Biochemist: What is the starting design, and how does it sit on its target? I have these sequences.

The target, a phage tail terminator family protein from an unclassified Exiguobacterium: MNPRQSSILRYIQSVLNARSGELKYQKVYDDEVPSDFVTPSIYVTPIQYDRITGSAGQSKREAVCAIVFYREKRKQAHWDASCVIDALAVAGYKVAHYEGNTKTDSHLKIRDASVRMVEGGPTNVKAAVLTLVWHEWTDIDRERGPLATTISNELA

The starting minibinder, 64 residues long: MEKFYMKLFLEALQEGMEEGMKEYRKMRKRSSRRRSRSRDRDMDEFKERFFEKAYEKFEKKLNS

Here is the predicted structure of the unmutated complex.
């Protein structure tokens, strides 16, 4: 799991734990889509990056990640995602950056956060999607270790 | 059964995100070139394209 995904997940879990749910109520998936999902669970998509040119020739990336909350009821999924988006607003749209268990001195600055309920299919999937958007400077060489794993998934 | 649909949706979501991001980038370039638009409006359009692509792929997976 990319450190940015892990940092986002850690933030989400801290928000949901503060309410009454323990982490044991939610399973986390982030790579292969499992054939047997449990509720409650969270799925974290791979980060989608597009390069954008920064000022003065600096390279930066626009990053998008989706967090899918899967619950026994649609309202529960919506509530979980809504709690996270509300907490982000209170925190000024900053997510503490972690590498492993070590908090760094930086943040992910969330430029956009939105929630949608999943619609469609013969039976509506009881899931909500939280979409997060942020920017990164592309000369961050710390990405090479975790990104090597992510790149391998794409090549496999 | 519901878990099967969840799997198909997650696969479609990942594919749709990739395509939606590419389309959003094209839209941003056009918007910047013509005139400045509200950043919130551009982001709303991105999210619509993102989900539109995801649901197109989800429907295809459901019918295959």
């Amino acid at each position: 799991m990319n450190p940015r995904q892990s940092s986002i997940l850690r933030y989400i879990q801290s928000v949901l734990n503060a309410r009454s749910g323990e982490l044991k109520y939610q399973k986390v998936y982030d790579d292969e889509v499992p054939s047997d999902f449990v509720t409650p669970s969270i799925y974290v998509t791979p980060i989608q990056y597009d390069r954008i040119t920064g000022s003065a020739g600096q390279s930066k990336r626009e990053a998008v990640c989706a967090i899918v909350f899967y619950r026994e009821k649609r309202k529960q999924a919506h509530w979980d995602a809504s709690c996270v988006i509300d907490a982000l607003a209170v925190a000024g749209y900053k997510v503490a950056h972690y590498e492993g268990n070590t908090k760094t001195d930086s943040h992910l600055k969330i430029r956009d956060a939105s929630v949608r309920m999943v619609e469609g299919g013969p039976t509506n999937v009881k899931a909500a999607v939280l979409t997060l958007v942020w920017h990164e400077w592309t000369d961050i060489d710390r990405e090479r270790g975790p990104l090597a794993t992510t790149i391998s998934n794409e090549l496999a | 059964m519901e878990k099967f649909y969840m799997k198909l949706f997650l696969e479609a979501l990942q594919e749709g995100m990739e395509e939606g991001m590419k389309e959003y980038r094209k839209m941003r370039k056009r918007s910047s070139r013509r005139r400045s638009r509200s950043r919130d409006r551009d982001m709303d359009e991105f999210k619509e394209r993102f989900f539109e692509k995801a649901y197109e792929k989800f429907e295809k997976k459901l019918n295959s």

Structural biologist: It lays two helices across the target's strands and neighboring loops. Every structure and outcome here is computed, with no experimental check.

On the binder's first helix, Met6, Phe9, Leu10 and Met17 cover a largely hydrophobic surface that includes target Phe37, Val64, Val68 and Val129. Binder Glu2 and Lys3 form salt bridges with target Lys126 and Asp36. From the second helix, Met43, Phe46 and Phe51 rest on target valines, while Tyr55 hydrogen-bonds to the backbone of target Glu119. Each trial makes swaps in the best binder so far, the template, and is compared with it.

Biochemist: The first trial combines Glu18 to Pro, Met21 to Phe, Arg28 to Lys and Arg39 to Phe. What happens?

Structural biologist: It ranks about level, so the template stays. Pro18 settles against target Gln48, and Phe21 adds target Gln48 and Tyr49 to methionine's contacts. Lys28 preserves the salt bridge to target Glu62, and position 39 still only grazes target Arg111. Proline tends to strain a helix, which might offset the added packing.

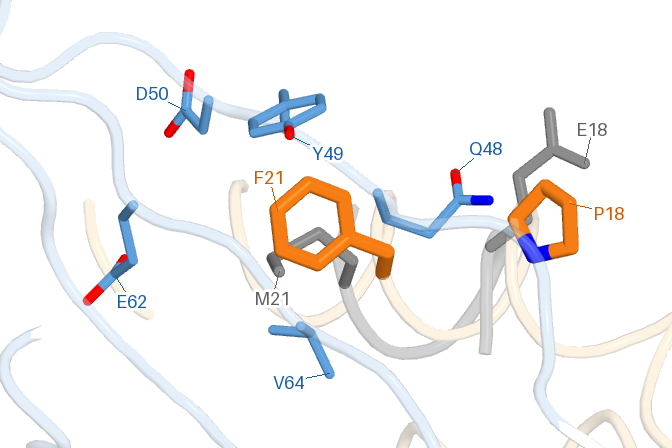
Met21 to Phe and Glu18 to Pro, old side chains gray and new ones orange, with target Gln48, Tyr49 and Asp50 in blue. In every panel, a dashed line is a polar contact in that particular model; the text follows the consensus of the predictions, so the two can differ.

Biochemist: What about Met6 to Leu?

Structural biologist: That ranks higher and becomes the template. Leucine keeps methionine's contacts with target Phe37, Tyr70 and Val125, giving up Ala127. A branched, less flexible side chain may fit this aromatic patch with less loss of freedom.

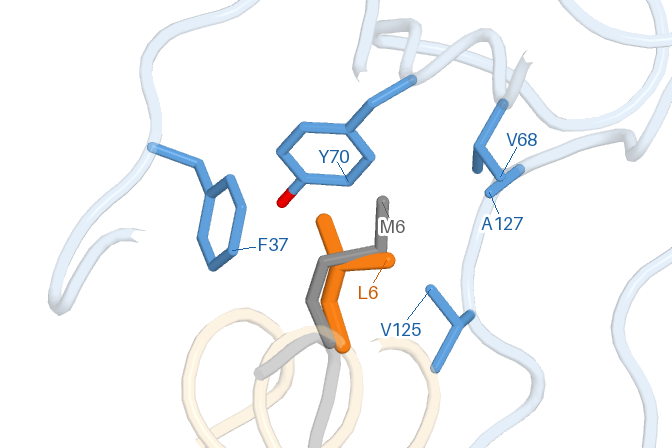
Met6 to Leu beside target Phe37, Tyr70, Val125 and Ala127.

Biochemist: And Phe51 to Met, on the second helix?

Structural biologist: The swap is computed to be favorable and is carried forward. The ring lies against target Arg116 and Val129, whereas methionine keeps only Arg116. Elsewhere, binder Leu13 gains target Ala66, while binder Met17 loses some packing. Perhaps a slimmer side chain lets the helices settle differently, but the local contacts don't explain the gain.

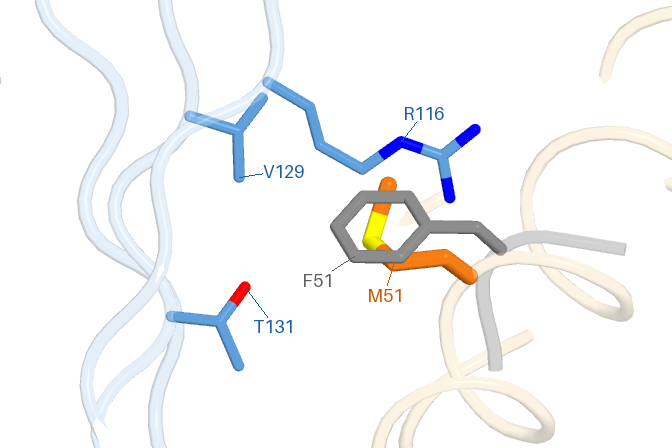
Phe51 to Met with target Arg116, Val129 and Thr131.

Biochemist: With Met51 in place, how does Leu6 to Met fare?

Structural biologist: It ranks lower, so Leu6 stays. Methionine reaches target Ala127 again, but binder Glu2 loses a hydrogen bond to target Tyr70. Leucine is thus preferred in both backgrounds, despite touching less of the target.

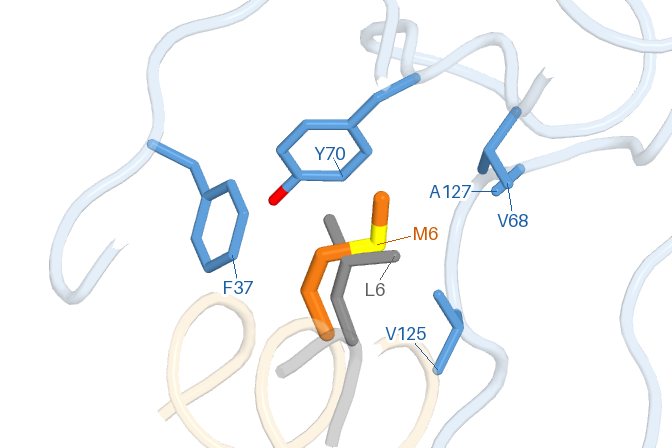
Leu6 to Met among target Phe37, Tyr70, Val125 and Ala127.

Biochemist: Next come Glu11 to Gln, Arg28 to Asn, Met51 to Phe and Tyr55 to Glu.

Structural biologist: Together they rank far lower. Gln11 and Phe51 keep their predecessors' contacts. Asn28 reduces a salt bridge with target Asp50 to a hydrogen bond and lets go of target Ile52. Glu55 pairs with target Arg116 but forfeits tyrosine's hydrogen bonds to the target backbone at Met117 and Glu119. Either loss could matter, as could undoing Met51.

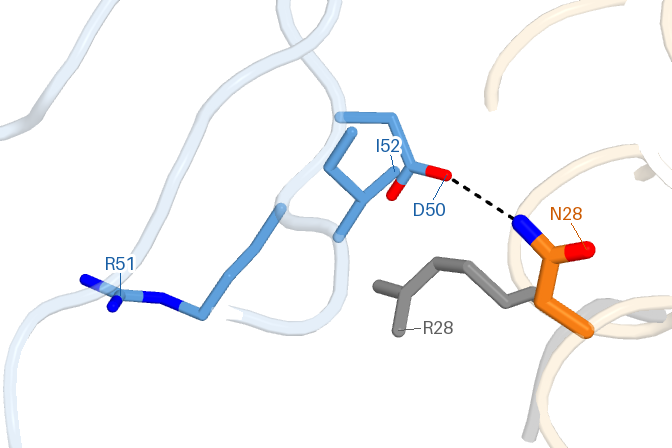
Arg28 to Asn near target Asp50, Arg51 and Ile52.

Biochemist: What does Arg33 to Lys do?

Structural biologist: The ranking is essentially unchanged, and the template stands. Neither side chain has a lasting contact with the target and both are positive, which probably explains the indifference.

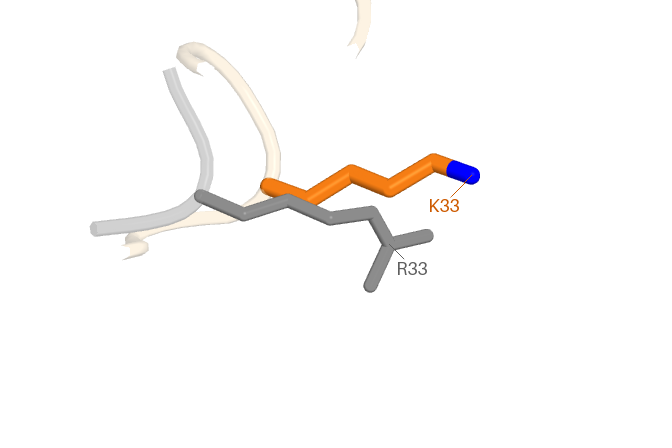
Arg33 to Lys, with no target residue close enough to draw.

Biochemist: How about Glu2 to Lys, Leu6 to Met, Glu11 to His and Arg25 to Leu?

Structural biologist: That set is computed to be strongly unfavorable, and the binder shifts. Lys2 loses glutamate's links to target Tyr70 and Lys126, plausibly because the lysines repel. Met6 leaves the aromatic patch for target loop residues, and His11 comes away from target Val33. Leu25 packs around target Asp50 but cannot supply arginine's salt bridge. No single swap can be assigned the blame.

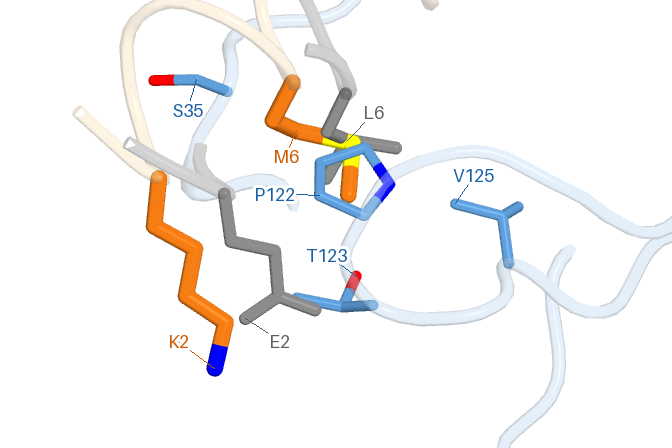
Leu6 to Met and Glu2 to Lys, the old binder overlaid on the new pose, with target Ser35, Pro122, Thr123 and Val125.

Biochemist: And Leu6 to Met with Met17 to Arg, Arg25 to Lys and Phe58 to Leu?

Structural biologist: This ranks far lower. The variant cannot be placed reliably, so its contacts are unknown. In the template, Met17 lies on target Val64, Cys65 and Ala66. Burying a charge there could be costly, though the other swaps also alter interface residues.

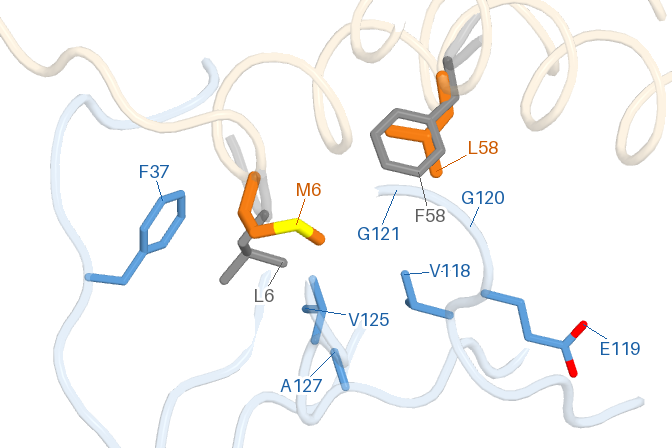
Leu6 to Met and Phe58 to Leu, the variant overlaid on the template's pose, with target Phe37, Gly120 and Val125.

Biochemist: What comes of Met21 to Lys alone?

Structural biologist: It ranks far below the template. Methionine lies along target Gln48, Tyr49 and Asp50. Lysine touches Asp50 without forming a salt bridge and hydrogen-bonds to the backbone of target Tyr49, while binder Arg25 loses that same bond. The new charge seems poorly compensated, even with an acid nearby.

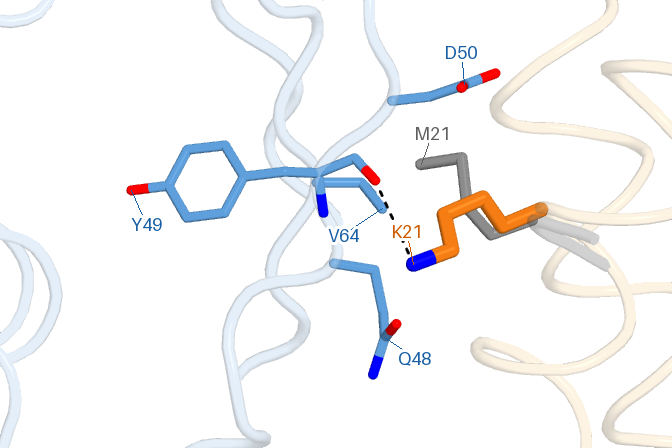
Met21 to Lys against target Gln48, Tyr49, Asp50 and Val64.

Biochemist: How does Gln14 to Phe compare?

Structural biologist: It is computed to be highly unfavorable. The ring keeps glutamine's contact with target Pro46 but cannot make its hydrogen bond to the backbone of target Asp31. That suggests this site suits a side chain with a hydrogen-bond donor at its tip.

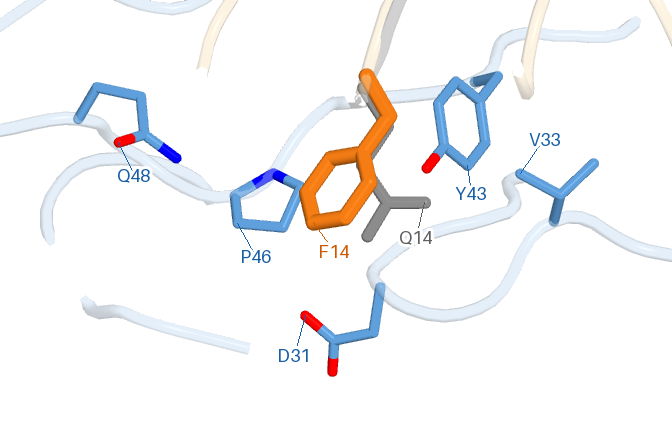
Gln14 to Phe beside target Asp31, Tyr43 and Pro46.

Biochemist: Take Leu6 to Phe, Leu13 to Phe, Lys47 to Glu and Tyr55 to His together.

Structural biologist: The combination ranks far lower. Phe6 adds target Val68 and Ala127, and Phe13 adds target Val129, but binder Glu2 loses target Tyr70, possibly through crowding. Position 47 switches its salt bridge from target Asp112 to Arg116. His55 holds the backbone of target Glu119 but not Met117. These effects cannot be separated.

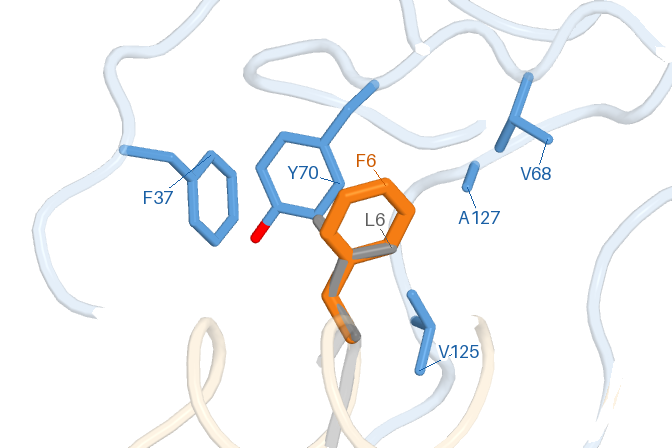
Leu6 to Phe among target Phe37, Val68, Tyr70 and Ala127.

Biochemist: What about Phe9 to Leu?

Structural biologist: On its own, it ranks far lower, and no dependable binding position emerges. The template's ring spans target Val118 and Val129. Leucine is hydrophobic too, so the ring's size and flat shape probably matter here.

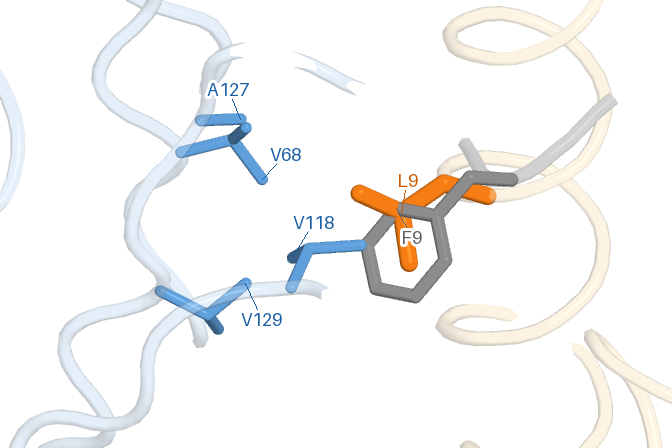
Phe9 to Leu with target Val68, Val118, Ala127 and Val129.

Biochemist: And Gln14 to Arg?

Structural biologist: This ranks higher, giving a new template. Arginine retains the contact with target Pro46 and the backbone hydrogen bond to target Asp31. It adds a salt bridge to that aspartate and leans on target Tyr43. A long stem ending in a charged donor appears to suit the site, offering polar bonds that phenylalanine cannot.

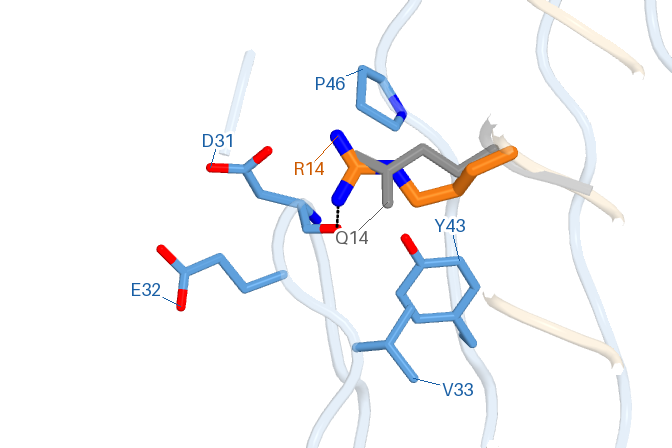
Gln14 to Arg beside target Asp31, Tyr43 and Pro46.

Biochemist: How does Glu48 to Ser turn out?

Structural biologist: It is computed to be strongly unfavorable. Glutamate only brushes target Arg116 in this template, and serine has no persistent contact. Lost electrostatic attraction or a less stable helix might contribute, but the contacts don't account for so large a drop.

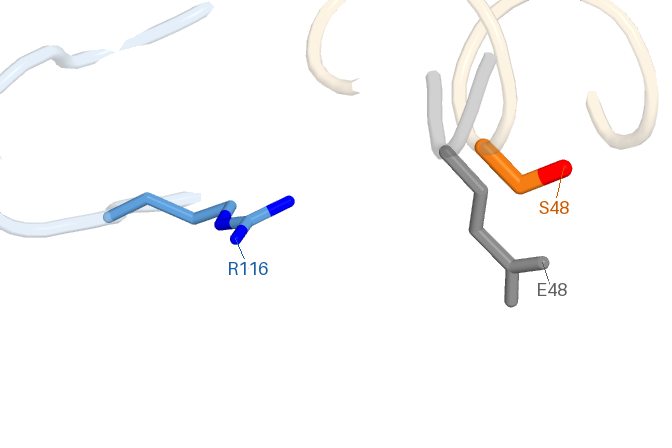
Glu48 to Ser near target Arg116.

Biochemist: What of Ser36 to Arg, in the binder's loop?

Structural biologist: It ranks lower. Neither residue engages the target steadily, although nearby binder Arg39 loses its salt bridge to target Glu62. Any effect is probably indirect, perhaps through the loop's shape.

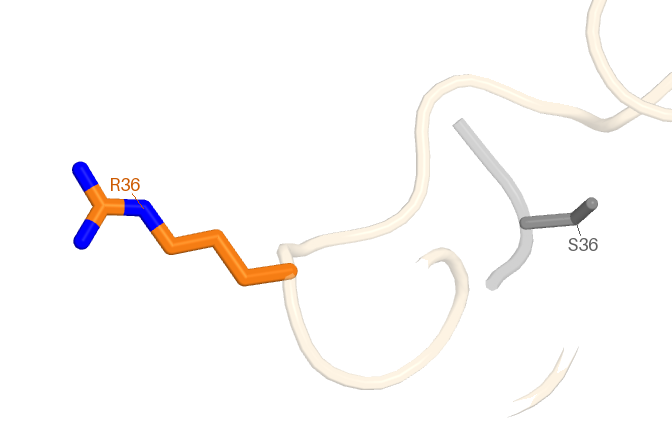
Ser36 to Arg, the old binder overlaid on the new pose, with no target residue near enough to draw.

Biochemist: And Arg14 to Ala?

Structural biologist: Alanine ranks far lower. It just skims target Tyr43 and loses arginine's contacts with target Asp31 and Pro46. Alongside the glutamine and phenylalanine results, this suggests that position 14 needs both reach and a polar tip.

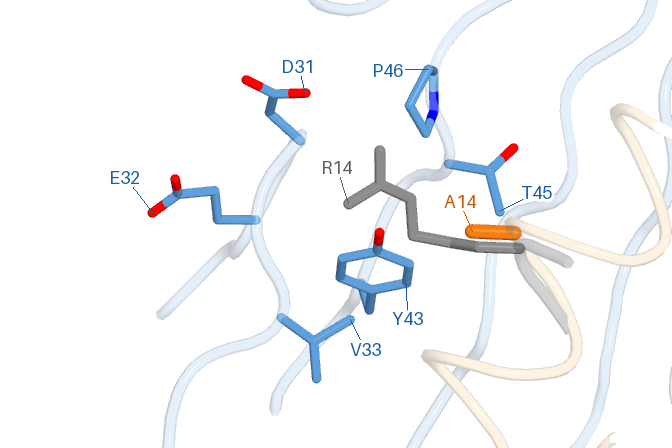
Arg14 to Ala with target Asp31, Tyr43 and Pro46.

Biochemist: What happens with Met43 to Asn?

Structural biologist: That swap is computed to be very unfavorable. Methionine rests against target Glu62 and Val133. Asparagine loses the valine and makes only glancing contact with target Glu62, Arg111 and Asp112. It is probably too short and polar to cover this spot.

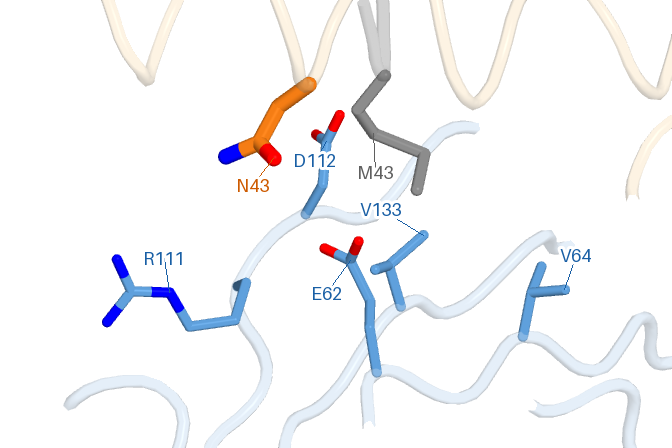
Met43 to Asn near target Glu62, Arg111, Asp112 and Val133.

Biochemist: Now consider Leu6 to Met, Arg39 to Lys, Met51 to Phe and Tyr55 to Glu.

Structural biologist: The result ranks far below the template. Met6 trades target Val125 for Ala127, and Phe51 regains target Val129, but both reverse favorable swaps. Lys39 loses arginine's salt bridges to target Asp50 and Glu62, and Glu55 again lacks tyrosine's backbone hydrogen bonds. Several costs may be adding up.

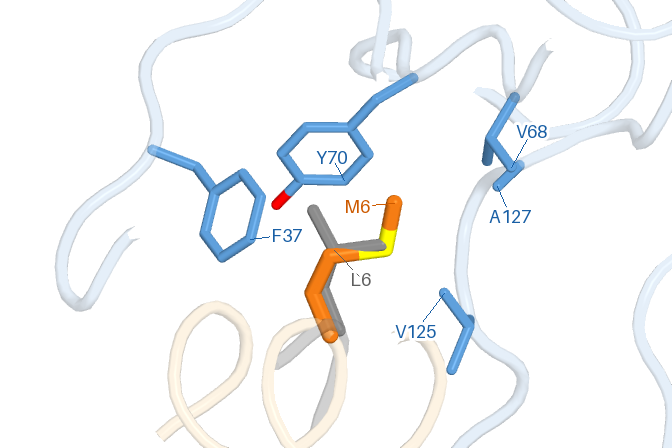
Leu6 to Met beside target Phe37, Tyr70, Val125 and Ala127.

Biochemist: How about Gly16 to Ala, Lys29 to Arg, Arg39 to Trp and Asp40 to Arg?

Structural biologist: The set ranks higher, and all four swaps are kept. Positions 29 and 40, previously without stable partners, now reach the target: Arg29 forms a salt bridge with target Asp50 and hydrogen-bonds to the backbone of target Arg51, while Arg40 pairs with target Asp112. Trp39 gives up arginine's salt bridges but hydrogen-bonds to target Glu62 and lies against target Arg111. Ala16, like glycine, makes no steady contact, though it may stabilize the helix. The credit belongs to the group.

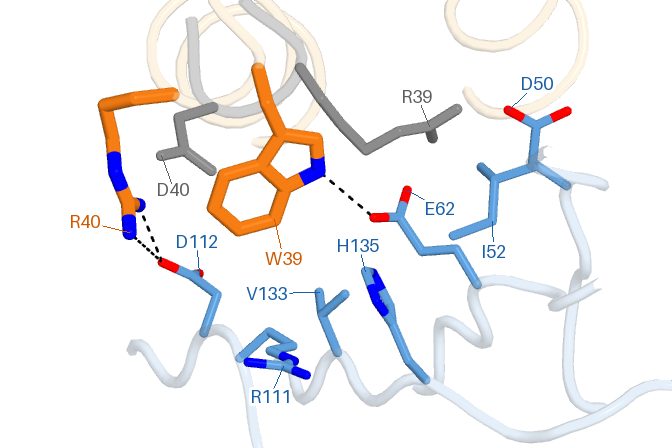
Arg39 to Trp and Asp40 to Arg with target Asp50, Glu62, Arg111 and Asp112.

Biochemist: Which design is best overall?

Structural biologist: That one. It ranks far higher than the start and has a confidently predicted interface. It carries Met6 to Leu, Gln14 to Arg, Gly16 to Ala, Lys29 to Arg, Arg39 to Trp, Asp40 to Arg and Phe51 to Met.

Its sequence is: MEKFYLKLFLEALREAMEEGMKEYRKMRRRSSRRRSRSWRRDMDEFKERFMEKAYEKFEKKLNS

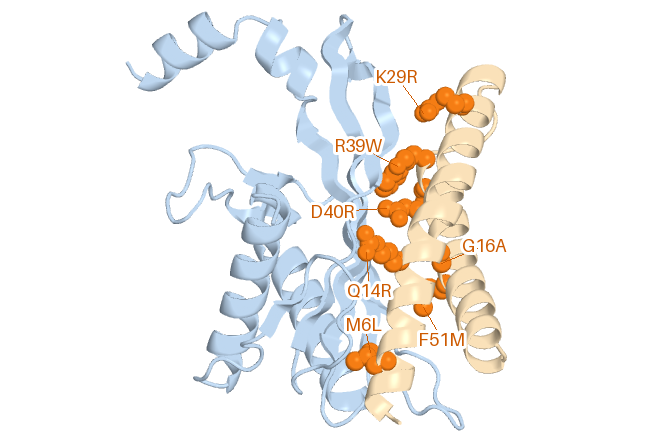
The final complex, target pale blue and binder pale orange, with side chains that differ from the start as orange spheres.

Biochemist: So what does this target want from a binder?

Structural biologist: The predictions favor a hydrophobic face with well-matched shapes: Leu6 on target Phe37 and Tyr70, the ring of Phe9 over target Val118 and Val129, and Leu10 and Met17 continuing along the strands. They also favor nonpolar side chains at binder positions 21 and 43, and methionine over phenylalanine at 51.

Around that face, they favor polar partners. Arginine is the best residue tried at 14, although the final model retains only its packing on target Pro46. Binder Glu2 pairs with target Lys126, Tyr55 bonds to the target backbone, and Arg29, Trp39, Arg40 and Lys47 meet the target's acidic Asp50, Glu62 and Asp112, though none of these is tested alone.

The predictions argue against shrinking Phe9 to leucine, putting lysine at 21 or asparagine at 43, removing the polar tip at 14, or replacing Glu48 with serine. Extra contacts alone do not ensure better predicted binding.